A minibinder against an Amycolatopsis HPF/RaiA family protein

The starting design was a 66-residue minibinder with two strands between a first and a second helix. It had no reliable placement on its target, an HPF/RaiA family ribosome-associated protein from Amycolatopsis, so none of its residues could be assigned a partner. Every structure and every effect on binding described here was computed rather than measured.

Target sequence: MERRAVHRAAAPGRRRLARDLGQDAEGLSPLRQGGSPREAEGVNTKAITADRIEITVRGRLPGAGDYLRRRLHEALVHAPEPVLAARATLTRHNDPAVADKVSAAANVDLDGRLIHVDVSGETVAETVDHLRDSVRRSLERTVRPHRRRAAAETAVAAREREIVRHRTFSRAPVAIADAAAELDALGYEFHLFTDVATRQDCVLYRVPGGYRVAAAGAGRLTAPNRVTVSPRTAPWLTLAEARDRFELDDRPFLFFAEAGTGRAAVLYRRHDGHLGLISAA

Starting design: MEEIERRIKEAAKKRYPDKDIKIYLSGLERKGKKGKHYQLTVDVYHSDNYQIFKFLKKELLRILDE

Computed backbone of the complex, before any changes:
Amino acid sequence: MERRAVHRAAAPGRRRLARDLGQDAEGLSPLRQGGSPREAEGVNTKAITADRIEITVRGRLPGAGDYLRRRLHEALVHAPEPVLAARATLTRHNDPAVADKVSAAANVDLDGRLIHVDVSGETVAETVDHLRDSVRRSLERTVRPHRRRAAAETAVAAREREIVRHRTFSRAPVAIADAAAELDALGYEFHLFTDVATRQDCVLYRVPGGYRVAAAGAGRLTAPNRVTVSPRTAPWLTLAEARDRFELDDRPFLFFAEAGTGRAAVLYRRHDGHLGLISAA
Amino acid sequence: MEEIERRIKEAAKKRYPDKDIKIYLSGLERKGKKGKHYQLTVDVYHSDNYQIFKFLKKELLRILDE
Repeated sequence: MERRAVHRAAAPGRRRLARDLGQDAEGLSPLRQGGSPREAEGVNTKAITADRIEITVRGRLPGAGDYLRRRLHEALVHAPEPVLAARATLTRHNDPAVADKVSAAANVDLDGRLIHVDVSGETVAETVDHLRDSVRRSLERTVRPHRRRAAAETAVAAREREIVRHRTFSRAPVAIADAAAELDALGYEFHLFTDVATRQDCVLYRVPGGYRVAAAGAGRLTAPNRVTVSPRTAPWLTLAEARDRFELDDRPFLFFAEAGTGRAAVLYRRHDGHLGLISAA
Repeated sequence: MEEIERRIKEAAKKRYPDKDIKIYLSGLERKGKKGKHYQLTVDVYHSDNYQIFKFLKKELLRILDE
């Protein structure tokens, strides 16, 4: 209520809010959607080779990278469309308070559509096998009868851009330090979450030397080591306004508070030239 | 999770029988929290894709409140 309160009736600050969007995006690394390695034209086949799968292993997990590569490759040979890029991250959590000791995530660019799967478990073998099965299942259900690949390979004009992927983020509150661990474990460039201490929706992302967090609300954030707090809150925008602002600059994503709900949302650019939206559940 | 995903897919097929809608439900389990926390992903190349997403998000929330 307070964010939409009558103070908005005096609305003298709308022009200043437009400037604030530029500041929030300036410290971000470009988003990496499904990896962007150049593919040789005319050699694209139905199957990605195992050595082209990007593997990242975090924590002491000897031999796990090779196991992950083999199991993920087994799922990708069943892809119904060309796999342009595939990335997977496997993380061992050293915190004895964490129930699941291993997490894994995969991002697969299936002919310009990003498929993301994440799982966790008690052992490496359990978690990686679960990831393989989940990826295989997602690929079998990700069939598009009509494909617009030629349009996706050409620059998409701003008026023709669509939001083609919508994703929710979890409403369960977490501490900022745990959100940073989730960012690393899931292999994301940014992470939306609700801060447990303030109950504000936040975005967390990497910056040189650490992380930065920004809030959708006006409440102060208290951040742990290696996390800086953005001095500005998310602008209050409708989806249409957010799309218009996002088209005005080259930022990798736009963090905003969705009008009507007051909850955080992010617009981002996909490899196919279209947009994705992440919003509150 | 598979049952919840199935029910959401059924709702989509019932409401939008002629649309090609890809629906994915994933979970994230956090220490000290009850149950799984779900992320809904909807892929649709269509001009009304946001309305479709809002409908399916509402369906997810309804199912989770049961």

Substitutions always refer to the binder, and each variant was made from the best design so far. The first, T41I/Y45R, removed a hydroxyl from the second strand and replaced a loop aromatic with a positive charge. It scored below the start and still had no defined position on the target.

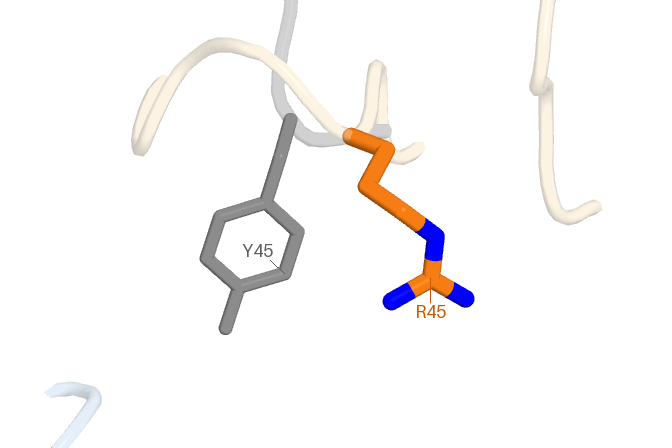
Y45R, with the old side chain gray and the new one orange; target residues, blue in the close-ups, are too distant to be drawn here. In every panel, a dashed line is a polar contact in that particular model; the text follows the consensus of the predictions, so the two can differ.

E5Q/T41E/D43E neutralized an acid in the first helix, added one to the second strand and lengthened another nearby. Predicted binding was weaker, and there were no dependable contacts to explain why.

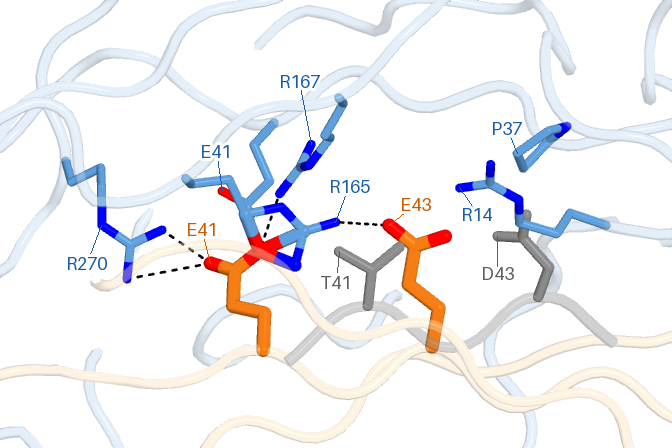
T41E and D43E, with target residues including R165, R167 and R270.

In E29Y/R30L/F53Q, two charged loop residues became more hydrophobic, while a phenylalanine in the second helix became a polar amide. This variant scored below the start and remained unplaced. Losing the ring may have cost some packing, though the loop substitutions could equally have been responsible.

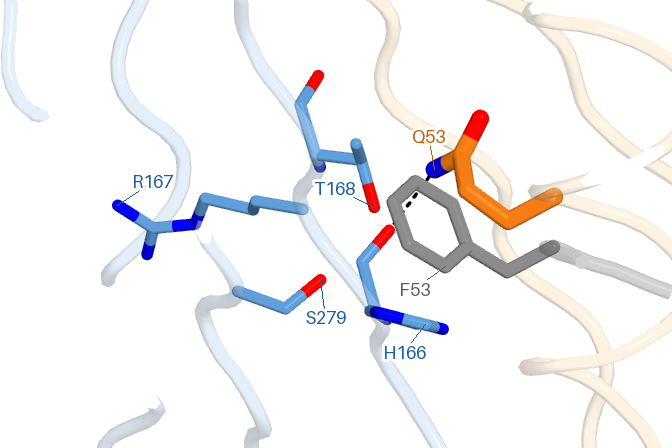
F53Q, with target residues H166, R167, T168 and S279.

Y24K/V44P put lysine in the first strand and proline just past the second. It was predicted to bind more weakly. Proline restricts the backbone and lacks an amide hydrogen to donate, a possible liability beside a strand, but no trustworthy complex emerged to support that reading.

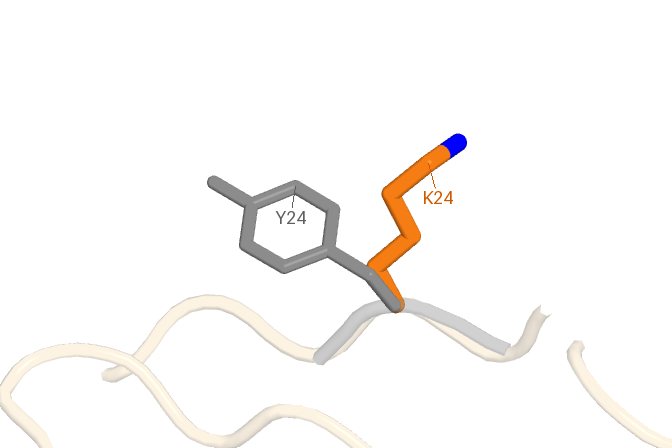
Y24K, with no target residue near enough to be drawn.

H37Y/V42T/V44L enlarged a ring and added a hydroxyl in the second strand, and lengthened a hydrophobic side chain in the following loop. The result scored below the start. Its position was uncertain, leaving the cause open.

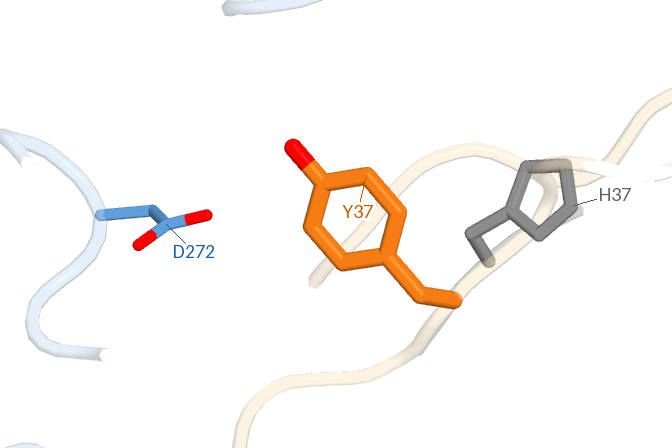
H37Y, with target residue D272.

D20W/K22H/R30N replaced three charged residues, one in the first strand and two in the loops flanking it. Binding was predicted to weaken, and even with a bulky tryptophan available for burial, the binder found no definite site.

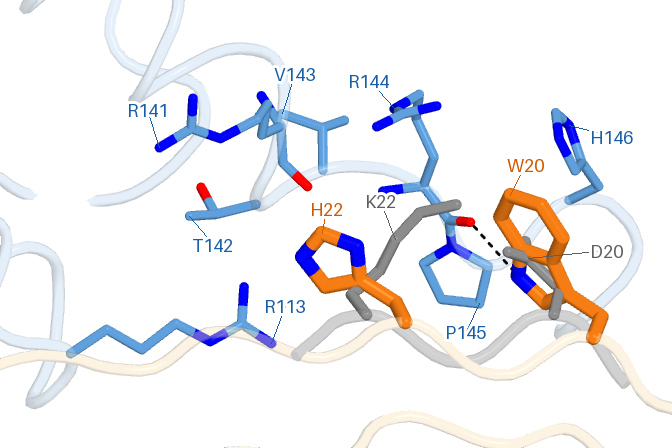
K22H and D20W, with target R113 and the stretch from R141 to H146.

E29D/N49E/K57M shortened a loop acid and made the second helix more negative, adding a glutamate and trading lysine for methionine. It scored below the starting design, without a credible interface from which to draw a reason.

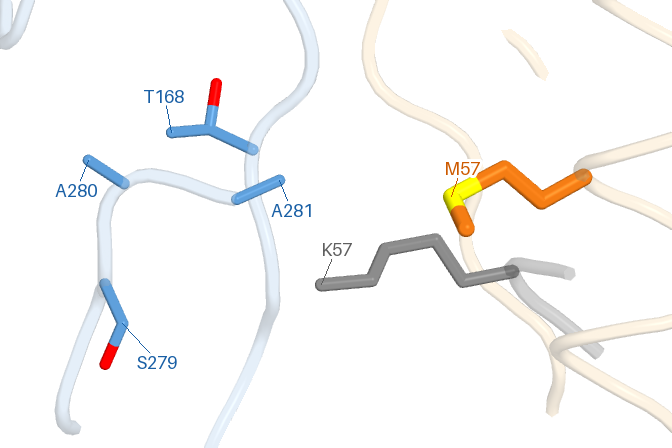
K57M, with target residues T168, S279, A280 and A281.

D20K/D43E/Y45R brought positive charges into two loops and extended the second strand's aspartate by one carbon. The variant was predicted to bind more weakly and could not be placed. D43E and Y45R had each appeared in an earlier unfavorable combination, but neither was tested alone.

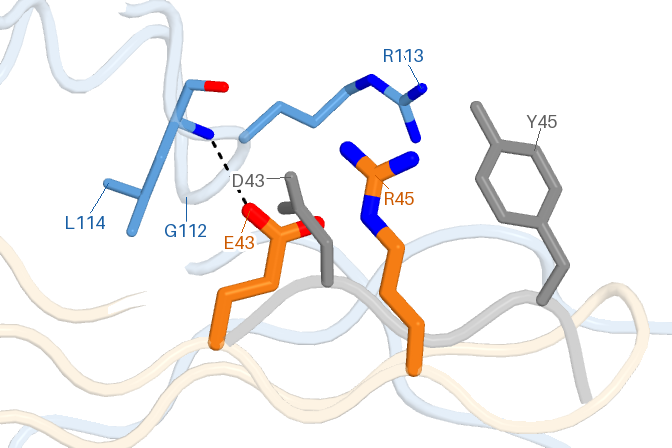
Y45R and D43E, with target residues G112, R113 and L114.

Y24F/R30F/H37S took a hydroxyl off the first strand, made a loop arginine aromatic and cut a second-strand histidine down to serine. It scored below the start, with its docking too uncertain to interpret. The starting sequence remained the best design so far.

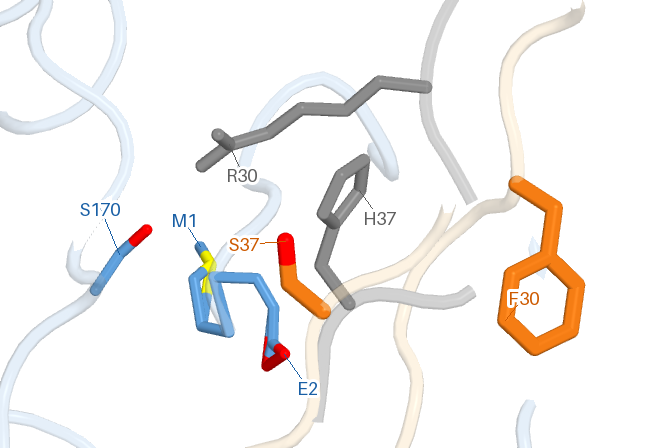
R30F and H37S, with target residues M1, E2 and S170.

I8L/N49S/K57H altered the branching of a hydrophobic residue in the first helix and replaced an asparagine and a lysine in the second, none with an established target partner. This variant scored far above the start and was carried forward. The binder now sat in a well-defined position. Its S49 hydrogen-bonded to target H166 and to the backbone of target I163, and its H57 rested against A281, the target's last residue. L8 made no consistent contact with the target. A short hydroxyl side chain may fit the polar groups around position 49 better than asparagine, and histidine may offer a firmer packing surface than lysine. Because the three substitutions came together, none can take the credit alone.

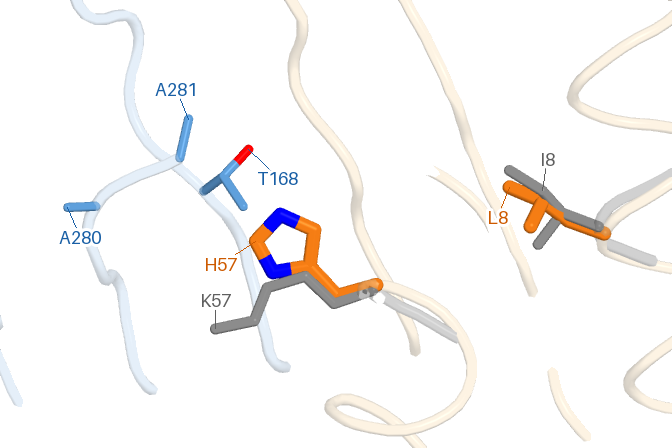
K57H and I8L, with target residues T168, A280 and A281.

On that background, L28K/I63L added a charge to the first strand and reshaped a hydrophobic side chain late in the second helix. Neither old residue had kept a lasting contact with the target. The variant was predicted to bind more tightly and became the best design so far. The new side chains had no steady partners either, but the binder shifted. Binder H37 came against target R171, and binder Y38 gained packing and a main-chain hydrogen bond with target S170. Binder Y38 and H57 both left target A281, and a hydrogen bond from the binder's L40 backbone to target T168 was lost, although those two residues were paired backbone to backbone in the new model. The benefit was presumably indirect, perhaps arising from how the binder presented its second strand.

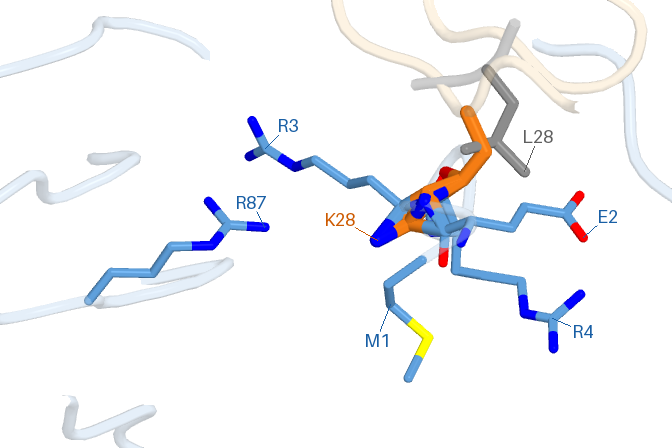
L28K, with target residues M1, E2, R3, R4 and R87.

Y24R/Y38F/H57F changed three ring-bearing residues. Y24, in the first strand, had only grazed target R165. Y38, in the second, had lain against target F169 and S170 while pairing with the S170 backbone, and H57 had reached target T168 from the second helix. The variant scored far below the best design so far and lost its defined placement. Phenylalanine can make the same backbone bond as tyrosine, so the likelier causes lie in the side chains: lost polar groups at 38 and 57, or a new arginine repelled by target R165.

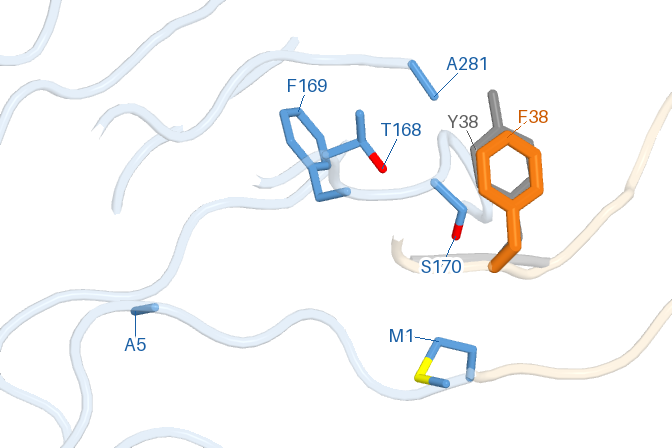
Y38F, with target residues including T168, F169, S170 and A281.

V42L/S47N enlarged two side chains. V42, in the second strand, had paired its backbone with that of target H166, while the loop residue S47 had just brushed target E162. Predicted binding was much weaker, and no new contacts could be trusted. Valine favors an extended strand more than leucine does, so V42L may have loosened the pairing, though a contribution from S47N cannot be excluded.

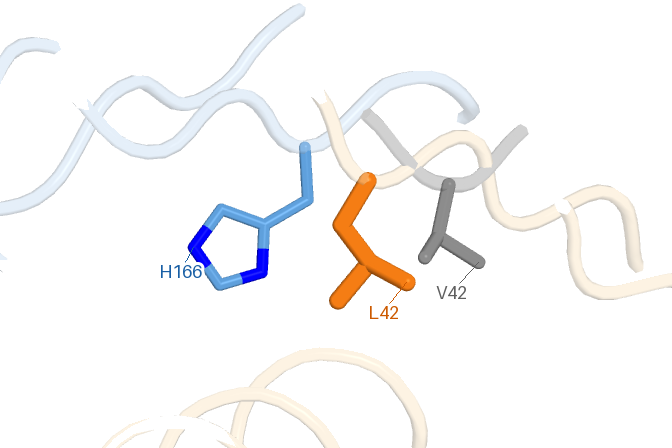
V42L, with target residue H166.

Y45E/F53D turned two aromatics into acids. From its loop, Y45 had covered target V164 and H274 and hydrogen-bonded to target D272. F53, on the second helix, had leaned on target H166 and T168. This pair scored far below the best design so far, leaving the binder without a clear site. Both substitutions removed broad packing surfaces and introduced charges that are costly to bury, and a glutamate at 45 would probably also be repelled by target D272.

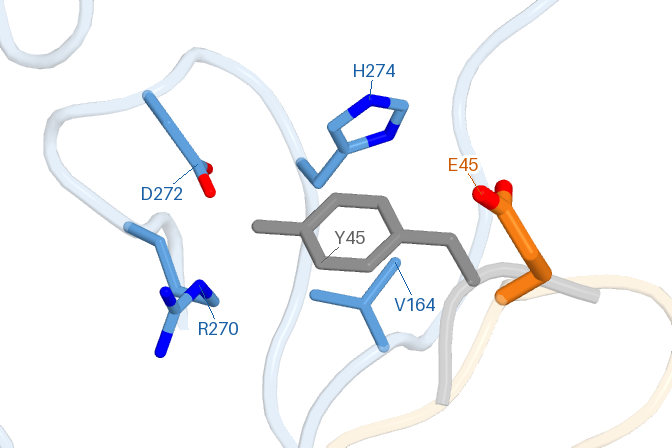
Y45E, with target residues V164, R270, D272 and H274.

H37Y/D43Q altered both ends of the second strand, where H37 had touched target R171 and A172, and D43 had packed against target R165 and formed a salt bridge with it. The variant was predicted to bind far more weakly and no longer docked convincingly. Glutamine can hydrogen-bond to arginine but cannot balance its charge, which is one plausible cause. The larger ring at 37 may also have fitted poorly against the target loop.

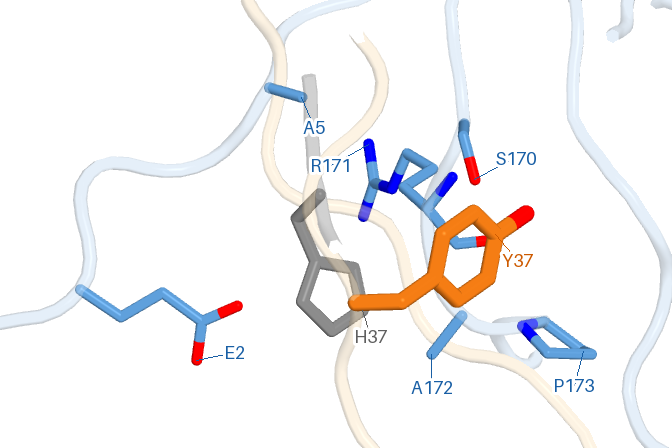
H37Y, with target residues including S170, R171, A172 and P173.

D43N/S49T exchanged an acid for its amide and added a methyl group to a serine. D43 had been the ionic partner of target R165, and S49 had hydrogen-bonded to target H166 and the I163 backbone. The variant scored far below the best design so far, and its position became uncertain. Asparagine keeps roughly the shape of aspartate without the charge, so this result, like the one involving D43Q, suggests that the salt bridge mattered. Neither variant isolated it, however, and threonine's methyl could have crowded the site around position 49.

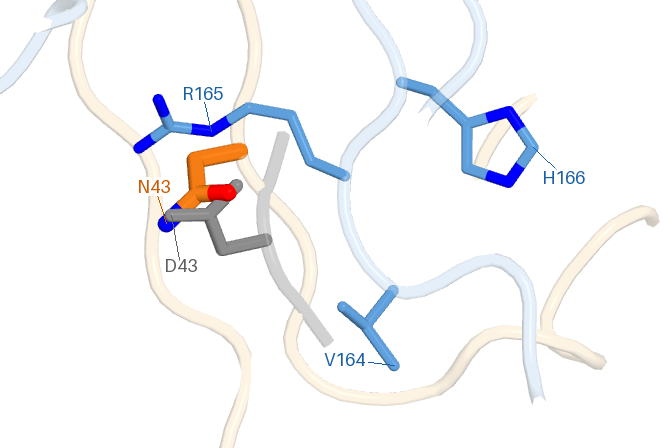
D43N, with target residues V164, R165 and H166.

The best design overall carried I8L/L28K/S49 from N49S, together with K57H/I63L. It scored far above the start, and its interface was predicted with confidence.

Final design: MEEIERRLKEAAKKRYPDKDIKIYLSGKERKGKKGKHYQLTVDVYHSDSYQIFKFLHKELLRLLDE

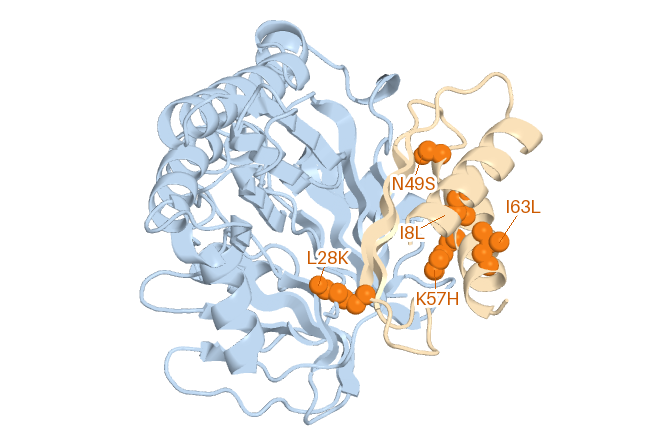
The whole final complex, with the target pale blue, the binder pale orange and the side chains that differ from the start as orange spheres.

For this target, the predictions favor a binder that lays a strand alongside the target segment from V164 to S170. Binder Y38, L40, V42 and V44 paired backbone to backbone with target S170, T168, H166 and V164, respectively, which argues for strand-friendly residues there and against proline. Between them, binder Q39 and T41 met target R167, while T41 and the acidic D43 engaged target R165. Rings covered both ends, with binder H37 against target R171 and A172, and binder Y45 against target V164 and H274, hydrogen-bonding to D272.

On the binder's second helix, the predictions favor a small hydroxyl at 49 and rings at 50, 53 and 57. Y50 packed against target H166 and L239 and hydrogen-bonded to target E258, while F53 and H57 together covered target H166 and T168. The changes to avoid appear to be neutralizing 43, putting acids at 45 and 53, and adding bulk at 37, 42 or 49, and even swapping one ring for another cannot be assumed safe. Each of these preferences is inferred from substitutions made in combination.